# Side-chain replacements in a nanobody against a Pseudomonadota thioesterase

The target, a thioesterase from Pseudomonadota: MAGLRIYETAILPEWIDYNGHLRDAYYTLIVSLASDALMDRLHLDAAYRKRTSCTLYTVEMHIHYLDEVKATDTALVGVRIVGADHKRIHAAFEILRAGHTGAAAVAEVMLLHVRQQGETAASVPFPPEVQAAIAQLEAETAGLSAAGPPSRRLELSSAPRSS

The starting nanobody (numbered sequentially along the chain): QVQLQESGGGTVQPGGSLKLSCSAAPEISSRIRVMGWFRQAPGQEREFVAGIFALSGDTYYADSVKGRFTISRDNAMNAVYLQMNSVKAEDTAVYYCAARKSSTAGYSESLYDYWGQGTQVTVSS

In silico complex, binder last:
Amino acid sequence: MAGLRIYETAILPEWIDYNGHLRDAYYTLIVSLASDALMDRLHLDAAYRKRTSCTLYTVEMHIHYLDEVKATDTALVGVRIVGADHKRIHAAFEILRAGHTGAAAVAEVMLLHVRQQGETAASVPFPPEVQAAIAQLEAETAGLSAAGPPSRRLELSSAPRSS
Amino acid sequence: QVQLQESGGGTVQPGGSLKLSCSAAPEISSRIRVMGWFRQAPGQEREFVAGIFALSGDTYYADSVKGRFTISRDNAMNAVYLQMNSVKAEDTAVYYCAARKSSTAGYSESLYDYWGQGTQVTVSS
Repeated sequence: MAGLRIYETAILPEWIDYNGHLRDAYYTLIVSLASDALMDRLHLDAAYRKRTSCTLYTVEMHIHYLDEVKATDTALVGVRIVGADHKRIHAAFEILRAGHTGAAAVAEVMLLHVRQQGETAASVPFPPEVQAAIAQLEAETAGLSAAGPPSRRLELSSAPRSS
Repeated sequence: QVQLQESGGGTVQPGGSLKLSCSAAPEISSRIRVMGWFRQAPGQEREFVAGIFALSGDTYYADSVKGRFTISRDNAMNAVYLQMNSVKAEDTAVYYCAARKSSTAGYSESLYDYWGQGTQVTVSS
């Protein structure tokens, strides 16, 4: 996988369903934990949040389940920046299994930069140092192929790729 | 008590090779999830060089060293190594071994929980 490797985890027993496979909700948890690692890579870490009261909110996620993950697997997560603007990041994640070819899942997320004030939040532009980090990561992951099918509206007449 | 200890530093000619080693104290080795190398040249900030994941053994590198340096480990993360090939003058720095308890890639020094004392690498003719 050509994306930036940012996270790995063993598959915890409580994540396994009665069929011996990683339960669908825990693929999403793995993407969420990898998103925390992306924030750290972009200098949006705990110190940044304390100093500025700013963070990233996940405002949309699309995930495709491509293969099973079993209790004996190690999950690896890669990320690339699909695009960004002054206050948003479109990121793509791949969940891989160590020692296997191909992704077990792919996800796209839209992340929004917000300043929190009490119980409210408002979107705000990224500061220059974060914009530079985003641009650098986008450049480092440019030219990487999209893994898995593109996001689309679900319908029964759809013809999913390969399975 | 020293929790991480580097060795293998020294002087090497441009274009040459050097291998650094880092050993982890037994009391922390089972808690380590990622290990990495950082370096600091005189008058510079400490910068990331390479990292390795404990579970998968997967590796990641700074752009400045890709294709020239290789990080590796023993099976139990008791030790990690940095094979430096085709060294350049700009590789002159103190090299630090670092480890973290989190399973996320650590590209920033602030993310690492354990640090070694550093070992000097000097590239000169």

All structures and binding outcomes were computed, not measured in the lab.

## Design 1: A105I and Y107W

The predicted affinity of the A105I/Y107W variant came out behind that of its parent, the starting nanobody. In the parent's CDR3, A105 packed against target I6 and shared a backbone hydrogen bond with it, while Y107 lay against target L4 and R41 and bonded to the backbone of R5.

I105 only grazed I6, and W107 kept R41 alone, bonding to its backbone. New contacts elsewhere, including a salt bridge from binder R100 to target D40, apparently did not compensate. Either larger side chain could have displaced the loop.

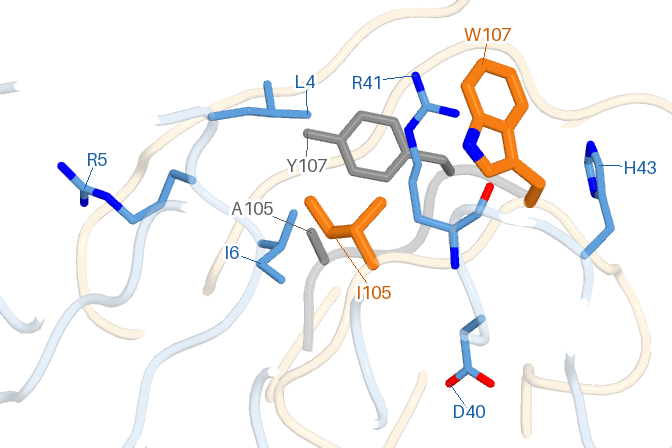
A105I and Y107W near target R5, I6 and R41, with old side chains gray, new ones orange and target residues blue. Here and below, any dashes link polar atoms that lie close in one sampled model; a bond that most other predictions lack is treated as absent in the text.

## Design 2: D58N and S103T

With D58N and S103T, the binder was expected to bind far less tightly. D58 in CDR2 had formed a salt bridge with target R5, and S103 in CDR3 had rested against target Y7 and E8, pairing backbones with E8. The variant could not be placed reliably, so the lost charge and the added branch were only possible explanations.

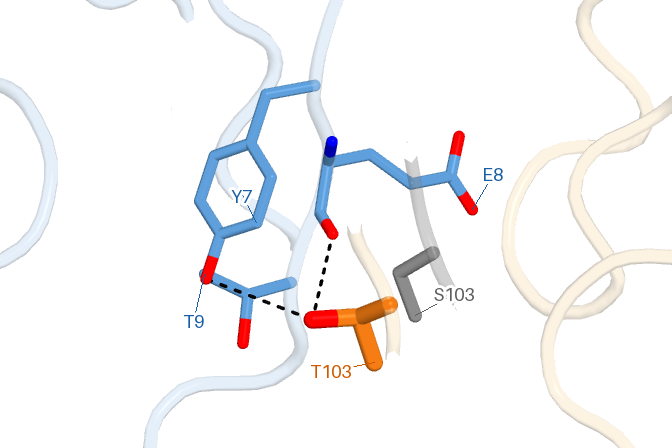
S103T beside target Y7, E8 and T9.

## Design 3: Y107R and L111M

Against the target, the Y107R/L111M variant was predicted to perform worse than the parent. In CDR3, Y107 had packed against target L4 and R41, and L111 against target D40. An arginine near R41 might have been repelled, but the modelled complex was too uncertain to show this.

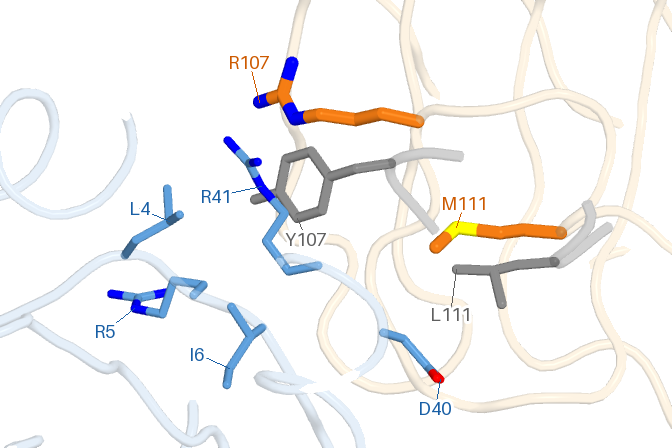
Y107R and L111M with target L4, R5, D40 and R41.

## Design 4: S103Y and L111Y

Modelling S103Y with L111Y suggested much poorer binding. Rings replaced the serine beside target Y7 and E8 and the leucine beside target D40. No dependable arrangement emerged, although crowding was plausible at binder position 103, where the two backbones had met.

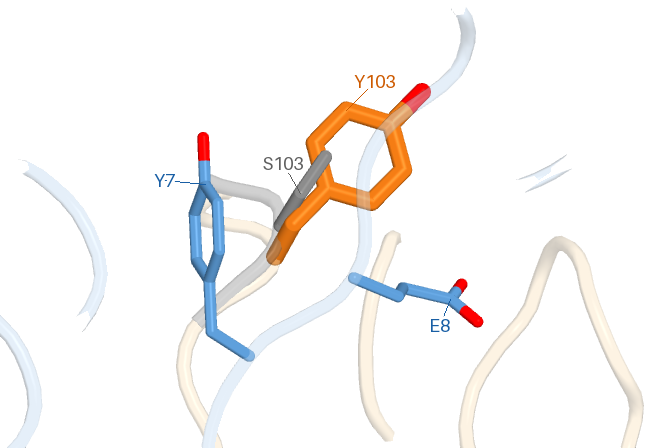
S103Y next to target Y7 and E8.

## Design 5: T104S and S110T

Together, T104S and S110T helped predicted binding, and this design became the parent. In CDR3, T104 had touched target Y7 and A37, whereas S104 kept only A37. Binder residue 110 merely brushed target D45 before and after. Shedding a methyl group at 104 may have eased the fit, but the contacts did not explain the gain, and neither replacement was tested alone.

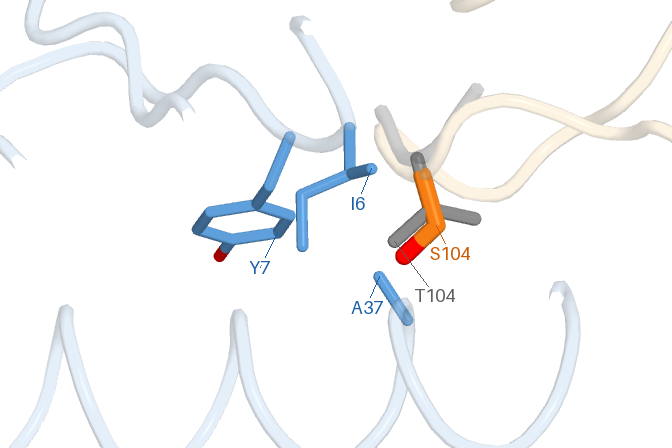
T104S among target I6, Y7 and A37.

## Design 6: D58L

The computed affinity of the D58L variant fell far behind the parent's. Leucine packed against target R5 and L76, but could not keep the aspartate's salt bridge to R5. This single replacement suggested that charge pairing mattered more here than nonpolar contact, consistent with design 2.

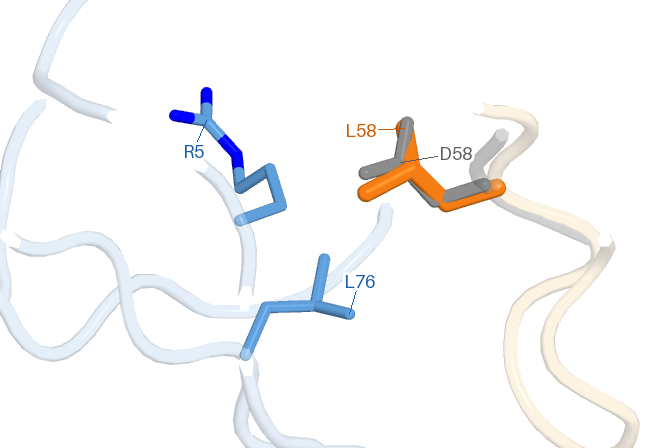
D58L with target R5 and L76.

## Design 7: T59S and R100K

With T59S and R100K, the binder was expected to bind more tightly, and both were carried forward. Residue 59 in CDR2 made no lasting target contact in either form, and in CDR3, K100 gave up the arginine's faint contact with target D40. Binder framework residue D63 no longer sat near the similarly charged target E140, which may have helped. Direct contacts offered no explanation.

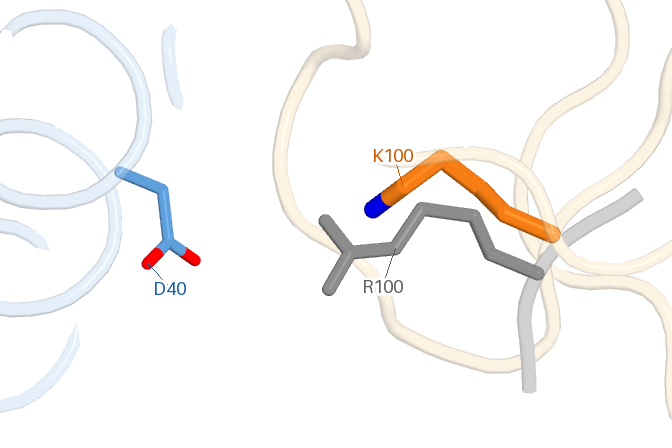
R100K near target D40.

## Design 8: S104V

The S104V variant performed far worse than the parent in the prediction. Valine touched target A37 as serine had, but in CDR2, A54 lost a backbone hydrogen bond to target E8 and L55 lost contact with target T74. Exchanging a small polar side chain for a branched, nonpolar one may have shifted how the whole binder sat.

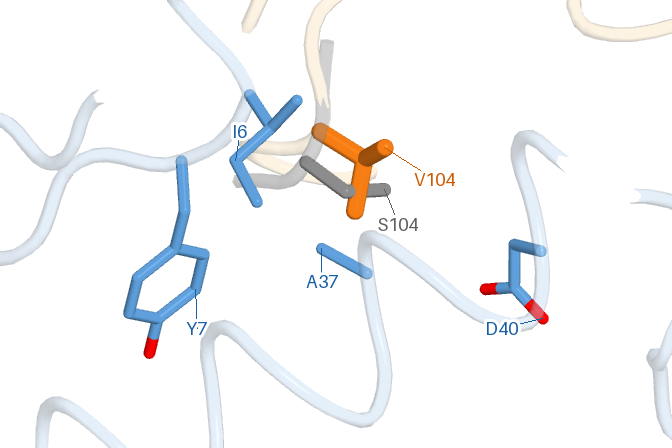
S104V among target I6, Y7, A37 and D40.

## Design 9: Y107W

Modelling Y107W alone pointed to poorer binding. Tryptophan packed against target L4, I6 and R41, but the tyrosine's hydrogen bond to the backbone of R5 disappeared, as did the contact of binder S103 with target Y7. The larger ring seemed a poor trade for the phenol, and could have accounted for some of the loss in design 1.

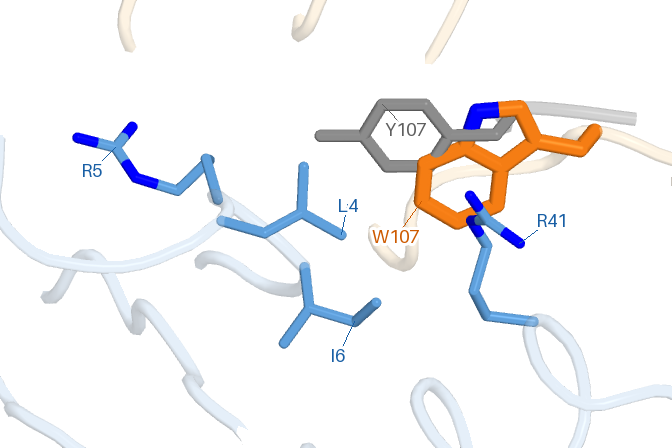
Y107W beside target L4, R5, I6 and R41.

## Design 10: S56E and L111I

The S56E/L111I change badly hurt predicted binding. S56 in CDR2 had hydrogen-bonded to target E8 through both backbone and side chain and touched target L76, while L111 had met target D40. The new complex was too uncertain to interpret. Repulsion between the new glutamate and E8 was a reasonable guess, though L111I could have contributed.

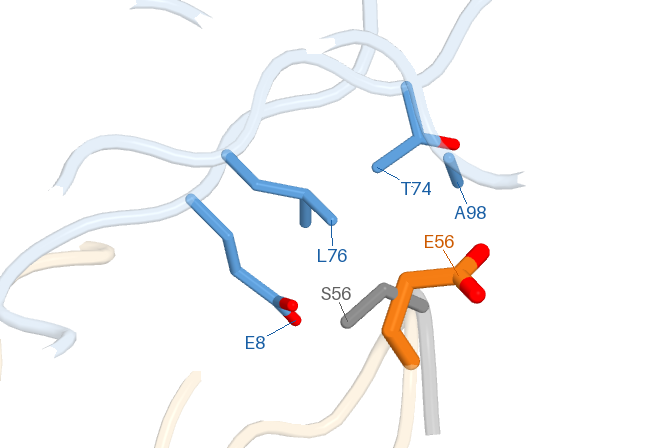
S56E near target E8, T74 and L76.

## Design 11: L55G and S56M

Set against the parent, the L55G/S56M variant came out far behind in predicted affinity. L55 had covered target E8, T9, A10 and T74. Glycine has no side chain to fill that patch, and methionine lacks the hydroxyl that S56 offered to E8. Either loss might have mattered, but there was no trustworthy structure to check.

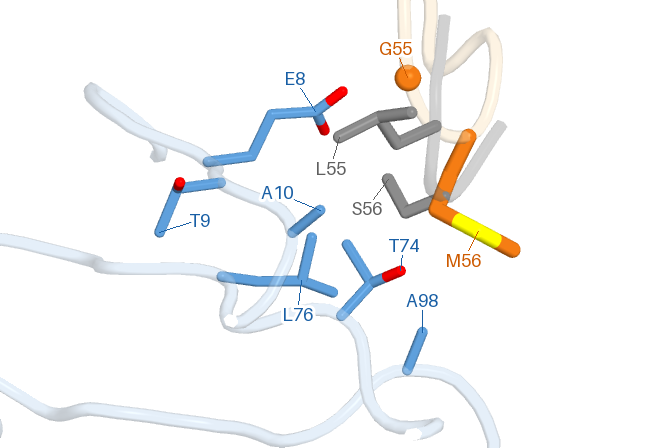
L55G and S56M with target E8, T9, A10, T74 and L76.

## Design 12: Y107K and L111M

With Y107K and L111M, the binder was expected to bind less tightly. M111 preserved the contact with target D40. K107, however, lost the tyrosine's packing and hydrogen bond and brought a positive charge close to target R41. That made lysine the likelier cause, although L111M was present both here and in design 3.

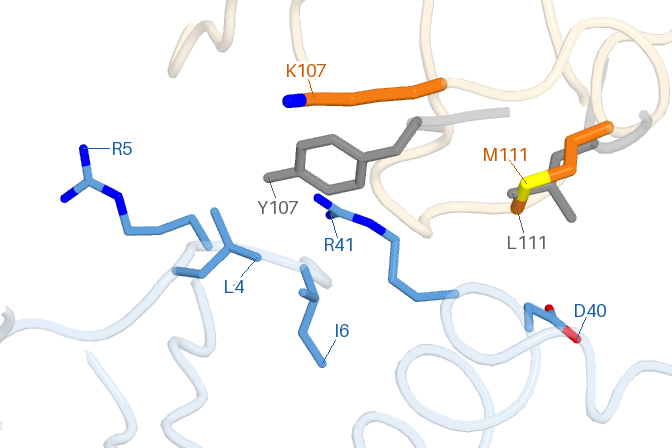
Y107K and L111M beside target L4, R5, D40 and R41.

## Design 13: S104Y

Against the target, the S104Y variant was predicted to do far worse than the parent. Tyrosine reached beyond target A37 to Y7 and D36, and binder D63 again approached target E140. Touching more residues did not mean a better fit. As with valine, the site appeared to disfavor added bulk.

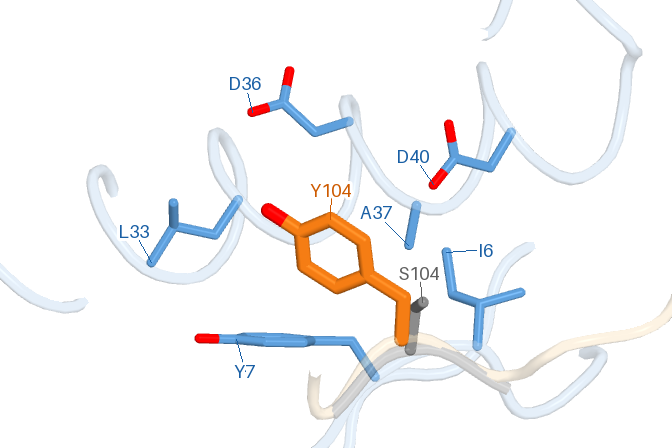
S104Y among target Y7, D36, A37 and D40.

## Design 14: A105S

Modelling A105S suggested better binding, and this design became the parent. Serine kept the backbone pairing with target I6 and added hydrogen bonds to target R41 and the backbone of R5. Its neighbor S104 gained a bond to target D40.

A small hydroxyl-bearing side chain apparently satisfied polar groups that alanine could not. The gain came despite the loss of backbone bonds from binder A54 and S103 to target E8, and the return of binder D63 toward target E140.

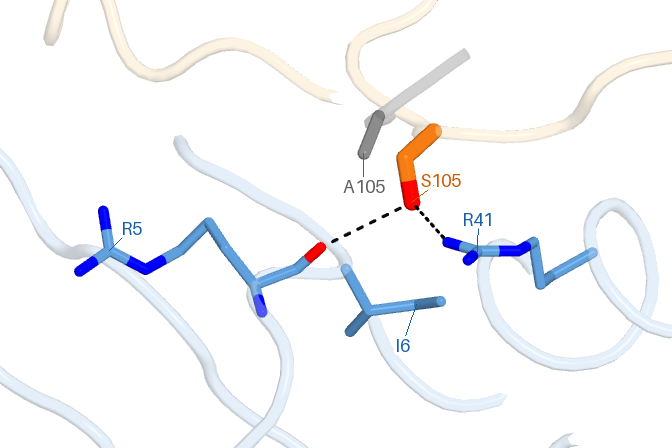
A105S with target R5, I6 and R41.

## Design 15: G106D

The G106D replacement sharply reduced predicted binding. This CDR3 glycine had only skimmed target D40 and R41. Aspartate made no stable contact, and binder S104 lost its packing and hydrogen bond with D40. The loop may have needed glycine's backbone freedom, or D40 may have repelled the new charge.

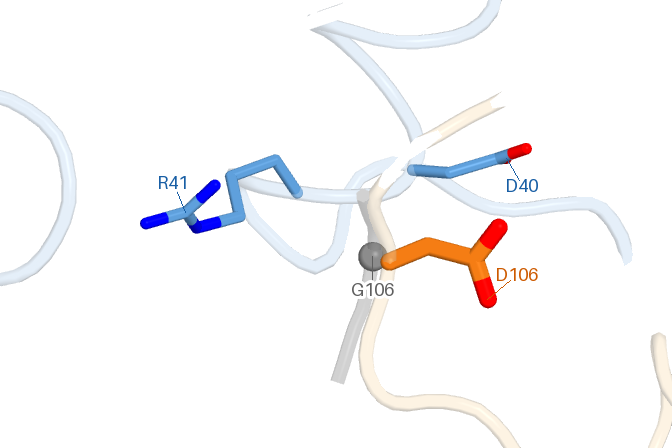
G106D near target D40 and R41.

## Design 16: L55R and S104D

The modelled affinity of the L55R/S104D variant trailed the parent's by a wide margin. R55 retained most of the leucine's contacts but lost target T9. D104 still touched target A37, but put a negative charge beside target D40 where serine had made a hydrogen bond. Repulsion was plausible, though the two effects could not be separated.

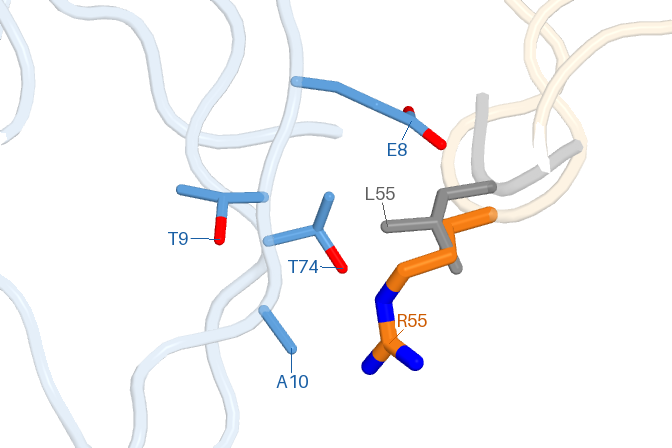
L55R beside target E8, T9, A10 and T74.

## Design 17: F53Y

With F53Y, the binder was expected to bind much less tightly. F53 in CDR2 had lain against target R5, Y7 and E8. Tyrosine kept only the E8 packing and bonded to the backbone of target I6, while binder S105 lost its bonds to R5 and I6. The added hydroxyl seemed to compete with CDR3 for the same stretch of backbone.

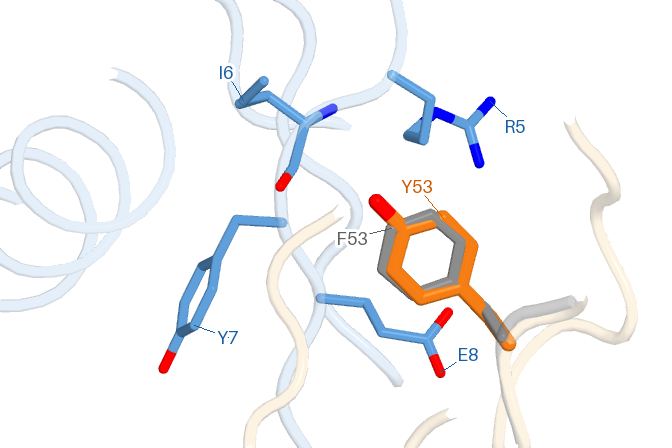
F53Y along target R5, I6, Y7 and E8.

## The final design

Design 14 was the best overall. It carried T59S, R100K, T104S, A105S and S110T, and was predicted to bind far better than the starting nanobody, with a confidently modelled interface.

Its sequence: QVQLQESGGGTVQPGGSLKLSCSAAPEISSRIRVMGWFRQAPGQEREFVAGIFALSGDSYYADSVKGRFTISRDNAMNAVYLQMNSVKAEDTAVYYCAAKKSSSSGYSETLYDYWGQGTQVTVSS

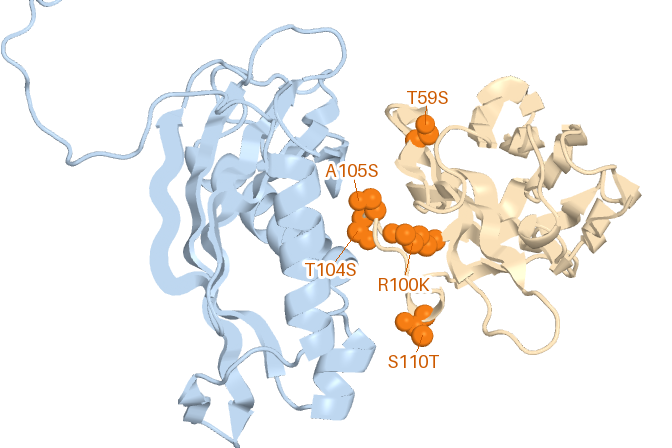
The final complex, with the target pale blue, the binder pale orange and side chains that differ from the start as orange spheres.

## What the predictions favored

The favored binder held the target strand from R5 to A10 with CDR2 and CDR3, and the helical residues A37, D40 and R41 with CDR3. In CDR2, the predictions favored a ring without a hydroxyl at 53 and a negative charge at 58, facing target R5. Leucine at 55 and serine at 56 also appeared useful around target E8, though they were changed only in pairs of replacements.

In CDR3, they favored small residues: serines at 103 to 105, making hydrogen bonds to the strand and helix, followed by glycine at 106. Tyrosine at 107 supplied both packing and a hydrogen bond at target R41. Leucine at 111 lay against target D40 and D45, but was never tested alone.

Designs fared worse in the predictions when they added bulk at 103 or 104, placed acids near target E8 or D40, or put a positive charge at 107 beside target R41. New contacts generally did not pay when they displaced the existing salt bridge or hydrogen bonds to target R5 and I6.